# Designing a minibinder for 2'-deoxynucleoside 5'-phosphate N-hydrolase 1

The starting design is a 78-residue minibinder that lays two helices against its target, an archaeal 2'-deoxynucleoside 5'-phosphate N-hydrolase 1. All structures and outcomes here are computed predictions, and none has been checked by experiment.

Target sequence: MNRTRRVFFSCSMRGGYSRVKQAELRKIPDMIEELDLELLSRHQTQANFAERESRLTNQQIHDRDYRWLEEADLVIAEITNPSLGVGAEIADAIHLKLPVLAVYKREYEDQISAYIRGKPGVVSRAYSDHGELKERIREFIQQEKPADSKVKSGLASLQFLY

Starting binder sequence: GLTKAEIGKKAGDLALEIEEKSPPELKPLLSRLQDAAEEYEFTQSPEAFKELKKVAKEVEKKVDPNDPDLQELKELLK

Here is the predicted structure of the unmutated complex.
């Protein structure tokens, strides 16, 4: 009946300013999949990510990521590391009417973008460790029930066939 | 064999595992290890590898020598 929901995971992929280290960020895709969700942007955890990205034009990167947003059922964003790209993806997700969960390390709360946290349609939650983070994600996906319009649209189409 | 980027990625993962088992006073040192691992993962430079090995040796002095994550890190960076 209900297909596996597809997640676009948004996070800062390049560091130097890492409040949250890449090794920590790489655990989140696994956590998402442990919750029986399908991850659209799995490439973010691959060791050769920077090399593969350097082969693409900026437009190719944008178009790929935007297509993933269009295919997503929901967005999870880690916003502790400052990132223009994550902010842009959140804004696009809200424009696309996607459910958005934005998570951040509690110790950095005073440094997290107020504009993002205050954006209508964005659910923002603090976390201190990965156990709490997983609970925040689980709470979010339970609030976003499988009766979303995408499932209902498929049923309405079947009615026209009879 | 692992590529240089894969070595950096795995070193960073091991550094996090060690940090999660370490007393809080070791967090700054293990943060430096993770930073050095990330630098090697992304640049793959000989200078980044030398720094990664240097910080890993500092960690070795302060972590349980029988820690399997430490043993794996040492083998990885030979």
């Amino acid at each position: 009946m209900n297909r596996t929901r597809r997640v676009f995971f948004s996070c800062s992929m390049r560091g130097g300013y890492s409040r949250v280290k890449q090794a920590e960020l790489r655990k989140i895709p696994d956590m998402i999949e442990e919750l029986d969700l399908e991850l659209l942007s799995r490439h973010q955890t691959q060791a050769n990510f920077a090399e593969r990205e350097s082969r693409l034009t900026n437009q190719q990167i944008h178009d790929r990521d935007y297509r993933w947003l269009e295919e997503a059922d929901l967005v999870i964003a880690e916003i502790t590391n400052p990132s223009l790209g994550v902010g842009a993806e959140i804004a696009d997700a809200i424009h696309l009417k996607l459910p958005v969960l934005a998570v951040y390390k509690r110790e950095y709360e005073d440094q997290i973008s107020a504009y993002i946290r205050g954006k209508p349609g964005v659910v923002s939650r603090a976390y201190s460790d990965h156990g709490e983070l997983k609970e925040r994600i689980r709470e979010f996906i339970q609030q976003e029930k499988p009766a979303d319009s995408k499932v209902k649209s498929g049923l309405a189409s079947l009615q026209f066939l009879y | 064999g692992l590529t240089k980027a894969e070595i950096g990625k795995k070193a960073g993962d091991l550094a996090l595992e060690i940090e999660e088992k370490s007393p809080p006073e070791l967090k700054p040192l293990l943060s430096r290890l993770q930073d050095a691992a990330e630098e090697y993962e992304f640049t793959q430079s000989p200078e980044a590898f030398k720094e990664l090995k240097k910080v890993a040796k500092e960690v070795e002095k302060k972590v349980d020598p029988n820690d399997p994550d430490l043993q794996e890190l040492k083998e990885l960076l030979k």

On binder helix 1, D13 forms a salt bridge with target R26, E17 and E20 pair with target K27, and L16 lies across target A23, E24 and K27. Binder K9 touches target A47 and makes a backbone hydrogen bond to R26, its positive charge close to the arginine's.

On binder helix 2, Q34 rests against target K21, while D35 and E41 form salt bridges with target K21 and R26, respectively. Binder E38 and F42 both contact target Q22, and E38 also hydrogen-bonds to its backbone.

Each variant is built on and compared with the current lead, the best design so far. Replacements always refer to the binder.

## Helices 1 and 2 along target K21, Q22 and R26

Introducing K9N/D13W is predicted to lower binding sharply. The pair removes a positive charge near target R26, but also swaps that arginine's salt-bridge partner for a bulky ring. No reliable bound structure emerges, and the two effects cannot be separated. The starting design remains the current lead.

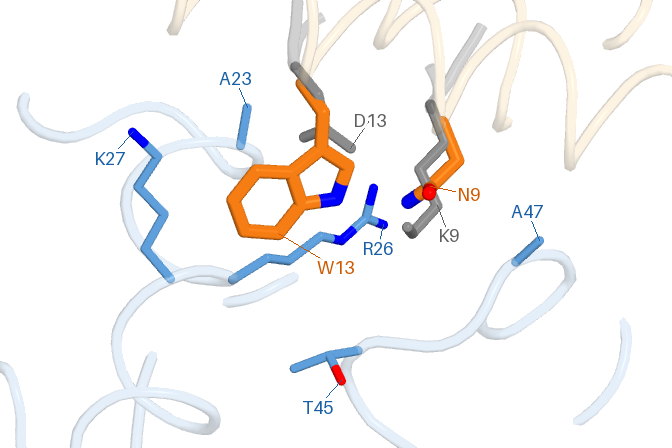
K9N/D13W near target R26 and A47, with old side chains in gray, new ones in orange and target residues in blue. Throughout, dashed lines are the polar contacts of just the one model drawn; only those that persist from model to model count as bonds in the text.

The modelled interface of E38H/F42Q is far worse than that of the current lead. Both original residues touch target Q22, and without them the binder cannot be placed with confidence. Losing the hydrogen bond from E38 is one plausible cause. The pair is dropped.

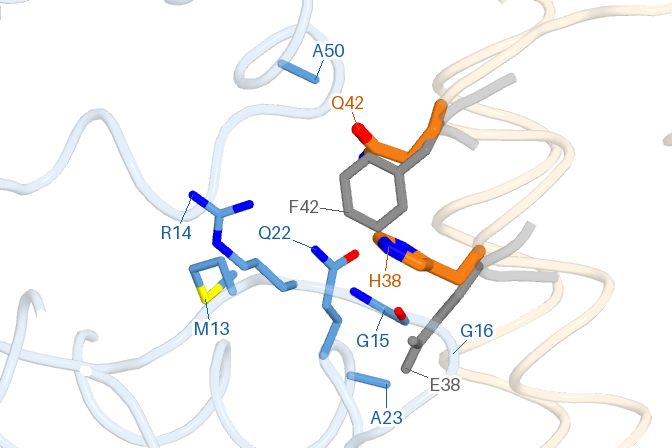
E38H/F42Q beside target R14, G15 and Q22.

With E38Q alone, the predicted interaction is undermined, and E38 stays. Glutamine is about the size of glutamate and can still hydrogen-bond, yet the binder's placement becomes uncertain. This suggests that the backbone at target Q22 prefers a charged carboxylate, a strong acceptor for backbone NH groups.

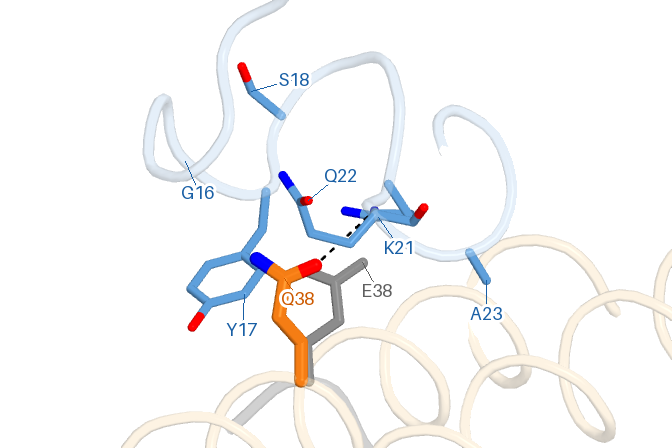
E38Q beside target S18, K21 and Q22.

The L30F variant is expected to bind tighter than the current lead, and takes its place. Neither leucine nor phenylalanine keeps a contact with the target here, so contacts do not explain the gain. The larger ring might help seat helix 2 within the binder.

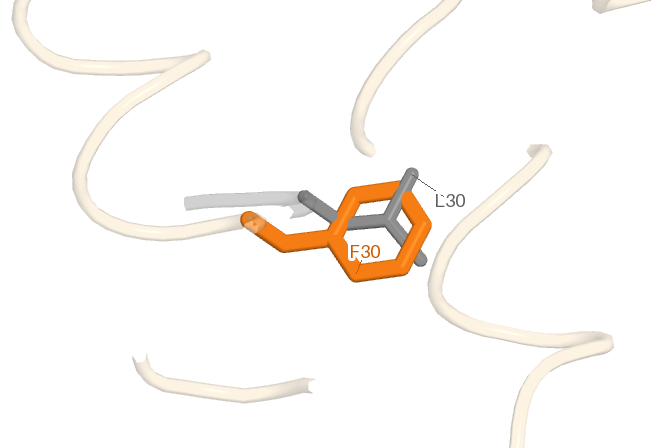
L30F, with no target residue near enough to show.

When K9E/S31D goes into the binder, predicted affinity rises. E9 keeps the backbone hydrogen bond to target R26 and turns a meeting of like charges into a salt bridge. On helix 2, D31 rests against target K21, to which S31 had been hydrogen-bonded. The charge reversal is an appealing explanation, but neither replacement is tried alone. Both join L30F in the current lead.

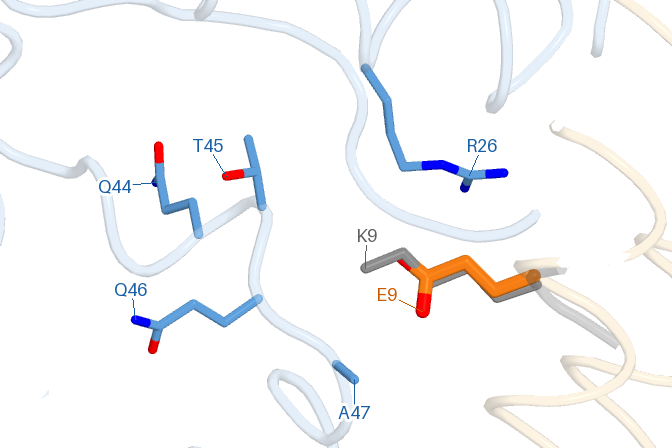
K9E beside target R26, T45 and A47.

## The helix 1 face and the Q22 contact

Introducing E6Q/L16Y is expected to leave binding about the same. Binder position 6 shifts its contact from A47 to N48 in a target loop, while Y16 covers target A23, E24 and K27 as leucine does. No new kind of interaction appears, and neither replacement is kept.

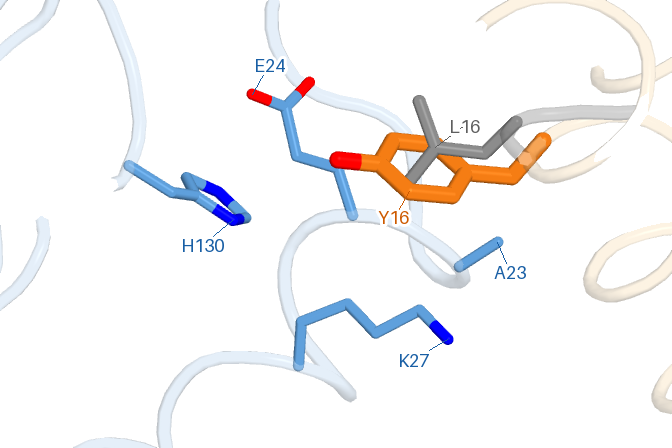
L16Y against target A23, E24 and K27.

For E9Q/E38K, the computed interface is far worse than the current lead's, with no dependable bound arrangement. Glutamine cannot keep E9's salt bridge to target R26, and a lysine side chain cannot accept a hydrogen bond from the backbone of target Q22. Either loss could contribute, and both glutamates stay.

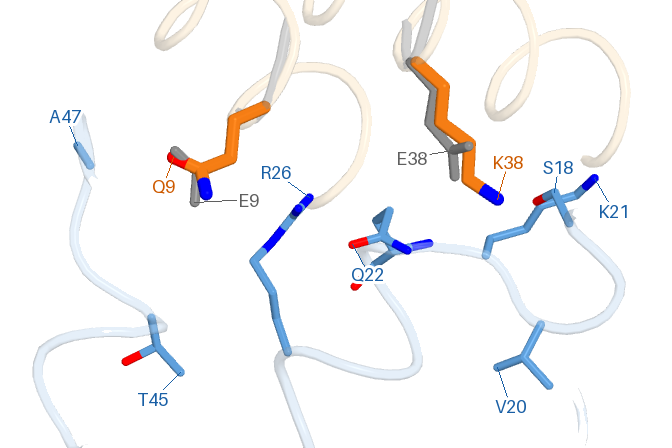
E9Q/E38K laid onto the earlier design's pose, near target K21, Q22 and R26.

E6T/E17Y weakens the predicted interaction and is set aside. T6 only grazes target A47 and N48, whereas E6 sits against A47. The binder's new tyrosine leans on target K27 but gives up the salt bridge. Binder D35 gains a contact with the target's own Y17, apparently too little to offset the losses on helix 1.

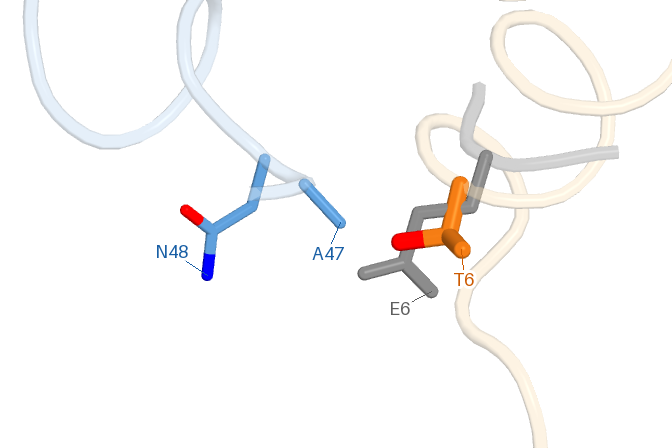
E6T near target A47 and N48.

## The charged side chains of helix 2

The R32K variant and the current lead are predicted to bind about equally. The replacement preserves a positive charge at a position where neither side chain engages the target consistently, which fits the lack of change. R32 is retained.

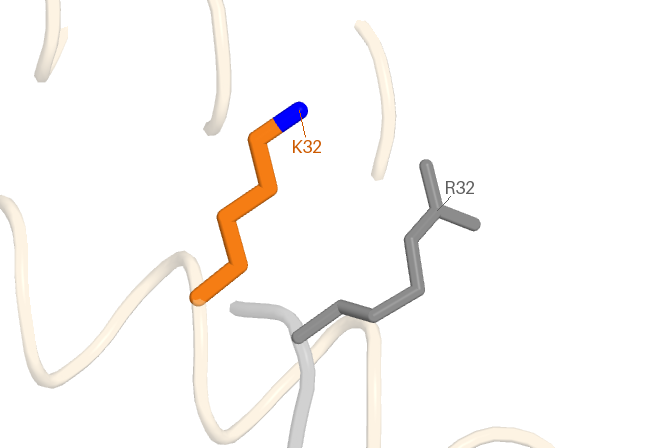
R32K, with no target residue close enough to draw.

When E41R is put into the binder, predicted affinity falls steeply. In the current lead E41 only brushes target R26, but arginine here brings two positive charges together. Binder E38 loses its hydrogen bond to the backbone of target Q22 and pairs with R26 instead, while binder E39 gains a salt bridge to target R14. The new bridges apparently cannot make up for the repulsion and the lost bond, and E41 stays.

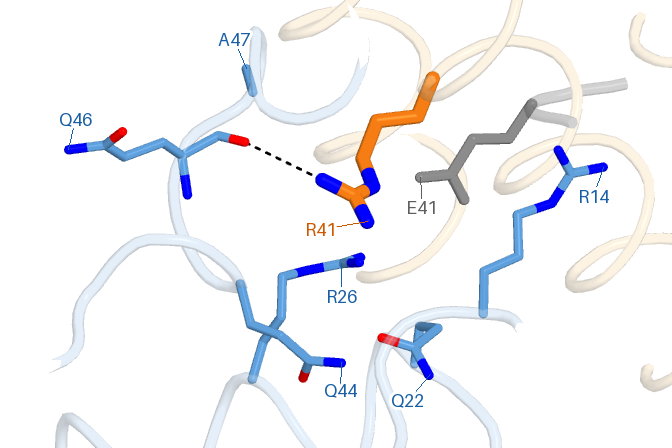
E41R among target R14, Q22 and R26.

## Around target A23 and R26

Introducing L16I/F42Y is predicted to reduce binding greatly, and the pair is discarded. In the current lead, L16 covers target A23, E24 and K27, and F42 now lies against target G15. The variant has no trustworthy bound structure to compare. Isoleucine's branching near the backbone or tyrosine's added hydroxyl might fit poorly, but the cause is unresolved.

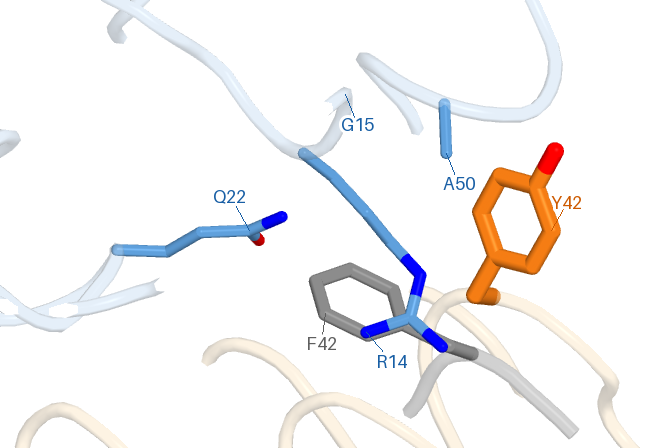
F42Y near target R14, G15 and Q22.

The modelled interface with L16Y alone is about equal to that of the current lead. Tyrosine touches target A23, E24 and K27 just as leucine does, so this patch seems to have room for a ring without rewarding it. Leucine is kept.

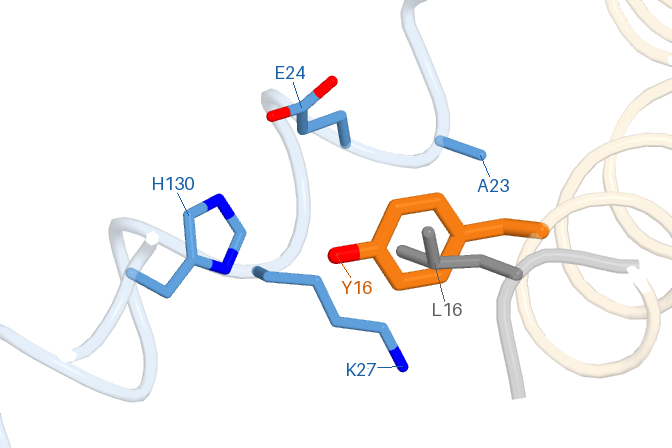
L16Y beside target A23, E24, K27 and H130.

With D13E, the predicted interaction suffers, and aspartate stays. The charge is unchanged, yet E13 loses the salt bridge to target R26 and merely skims target A23. Binder E9 also loses its backbone hydrogen bond to R26. One extra methylene appears to be enough to upset the geometry around this arginine.

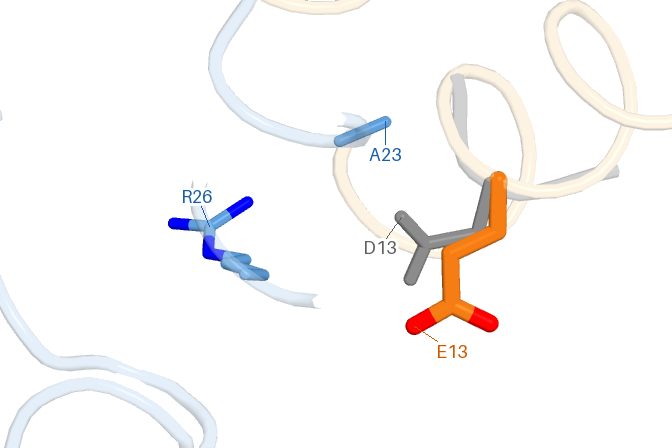
D13E beside target A23 and R26.

The D13E/L16M variant is expected to bind more weakly than the current lead, and is not kept. Methionine preserves leucine's contacts with target A23, E24 and K27, while the same salt bridge and backbone hydrogen bond to target R26 disappear. Since D13E behaves this way alone, it probably accounts for the decline.

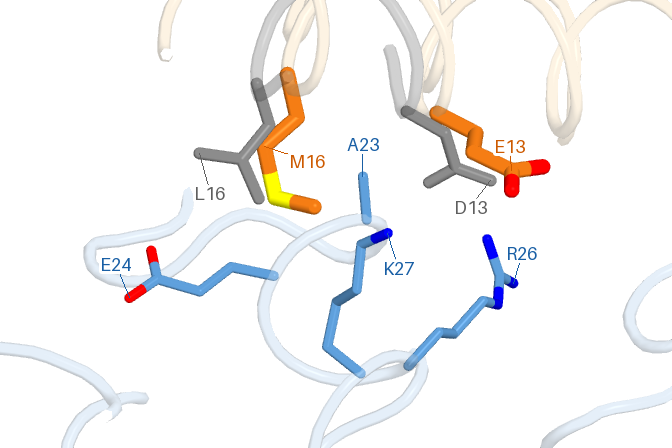
D13E/L16M against target A23, E24, R26 and K27.

## Helix 2 beside target G15 and Q22

When G1S/F42R enters the binder, computed affinity rises, and this variant becomes the current lead. Position 1, in a binder loop, has no lasting target contact before or after. R42 gives up phenylalanine's contact with target G15 without finding a steady partner. The contacts do not account for the gain, and neither replacement can be credited alone.

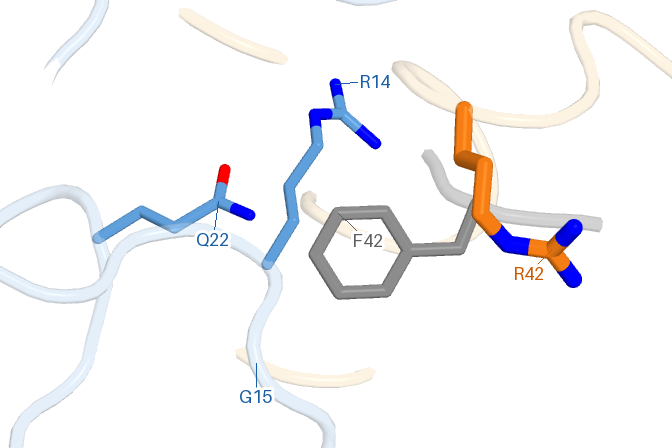
F42R near target R14, G15 and Q22.

Introducing E38L is predicted to lower binding severely. E38 both lies against target Q22 and hydrogen-bonds to its backbone, and a nonpolar side chain cannot supply that bond. This may be why the variant finds no convincing position on the target. E38 is retained.

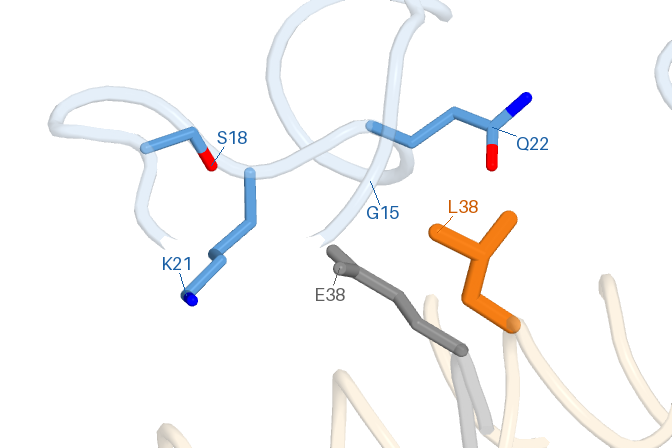
E38L beside target S18, K21 and Q22.

For E17D/E38S, the predicted interface is far worse than that of the current lead, which stays in place. D17 hardly reaches target K27, where E17 forms a salt bridge, and S38 makes only a glancing contact with target Q22, without the backbone hydrogen bond. Both side chains seem too short for their partners, though their separate costs are unknown.

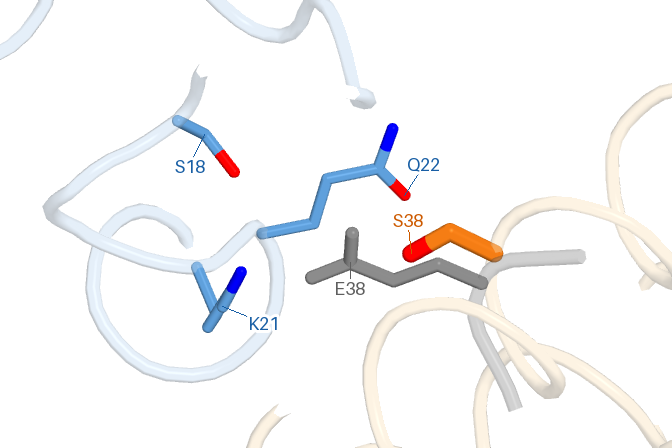
E38S near target S18, K21 and Q22.

## The whole interface

The best design overall is G1S/K9E/L30F/S31D/F42R. It is predicted to bind far better than the starting design, and its interface is modelled with confidence.

Final binder sequence: SLTKAEIGEKAGDLALEIEEKSPPELKPLFDRLQDAAEEYERTQSPEAFKELKKVAKEVEKKVDPNDPDLQELKELLK

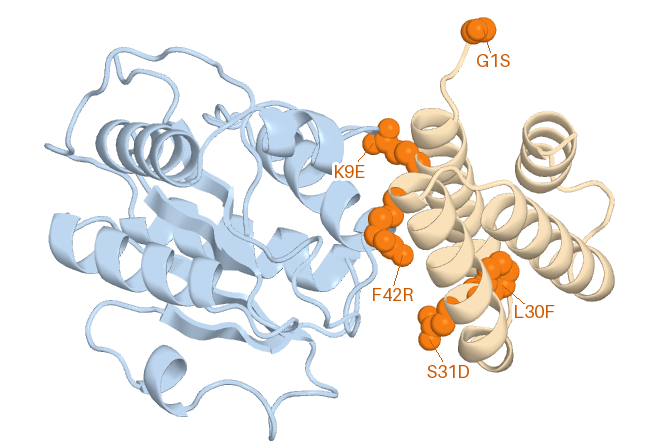
The final complex, with the target in pale blue, the binder in pale orange and side chains that differ from the start as orange spheres.

The predictions favor an acidic binder face matched to the target's basic residues, with E9 and D13 at target R26, E17 at target K27 and D35 at target K21. They also favor glutamate at binder position 38, bonded to the backbone of target Q22. Every variant replacing it fares worse, including the single replacements E38Q and E38L.

Position 16 suits leucine or tyrosine across target A23, E24 and K27. Binder E6 and E9 meet target A47, with E9 hydrogen-bonding to its backbone, and binder D31 and Q34 rest against target K21. Away from direct contact, the predictions favor F30 and, as a pair, S1 with R42.

They disfavor added positive charge next to target R26, as in E41R, and lengthening D13 to glutamate. Variants that shorten or neutralize E17 also lose ground, though each carries another replacement. Against this target, an acidic side chain appears to need suitable reach as well as charge.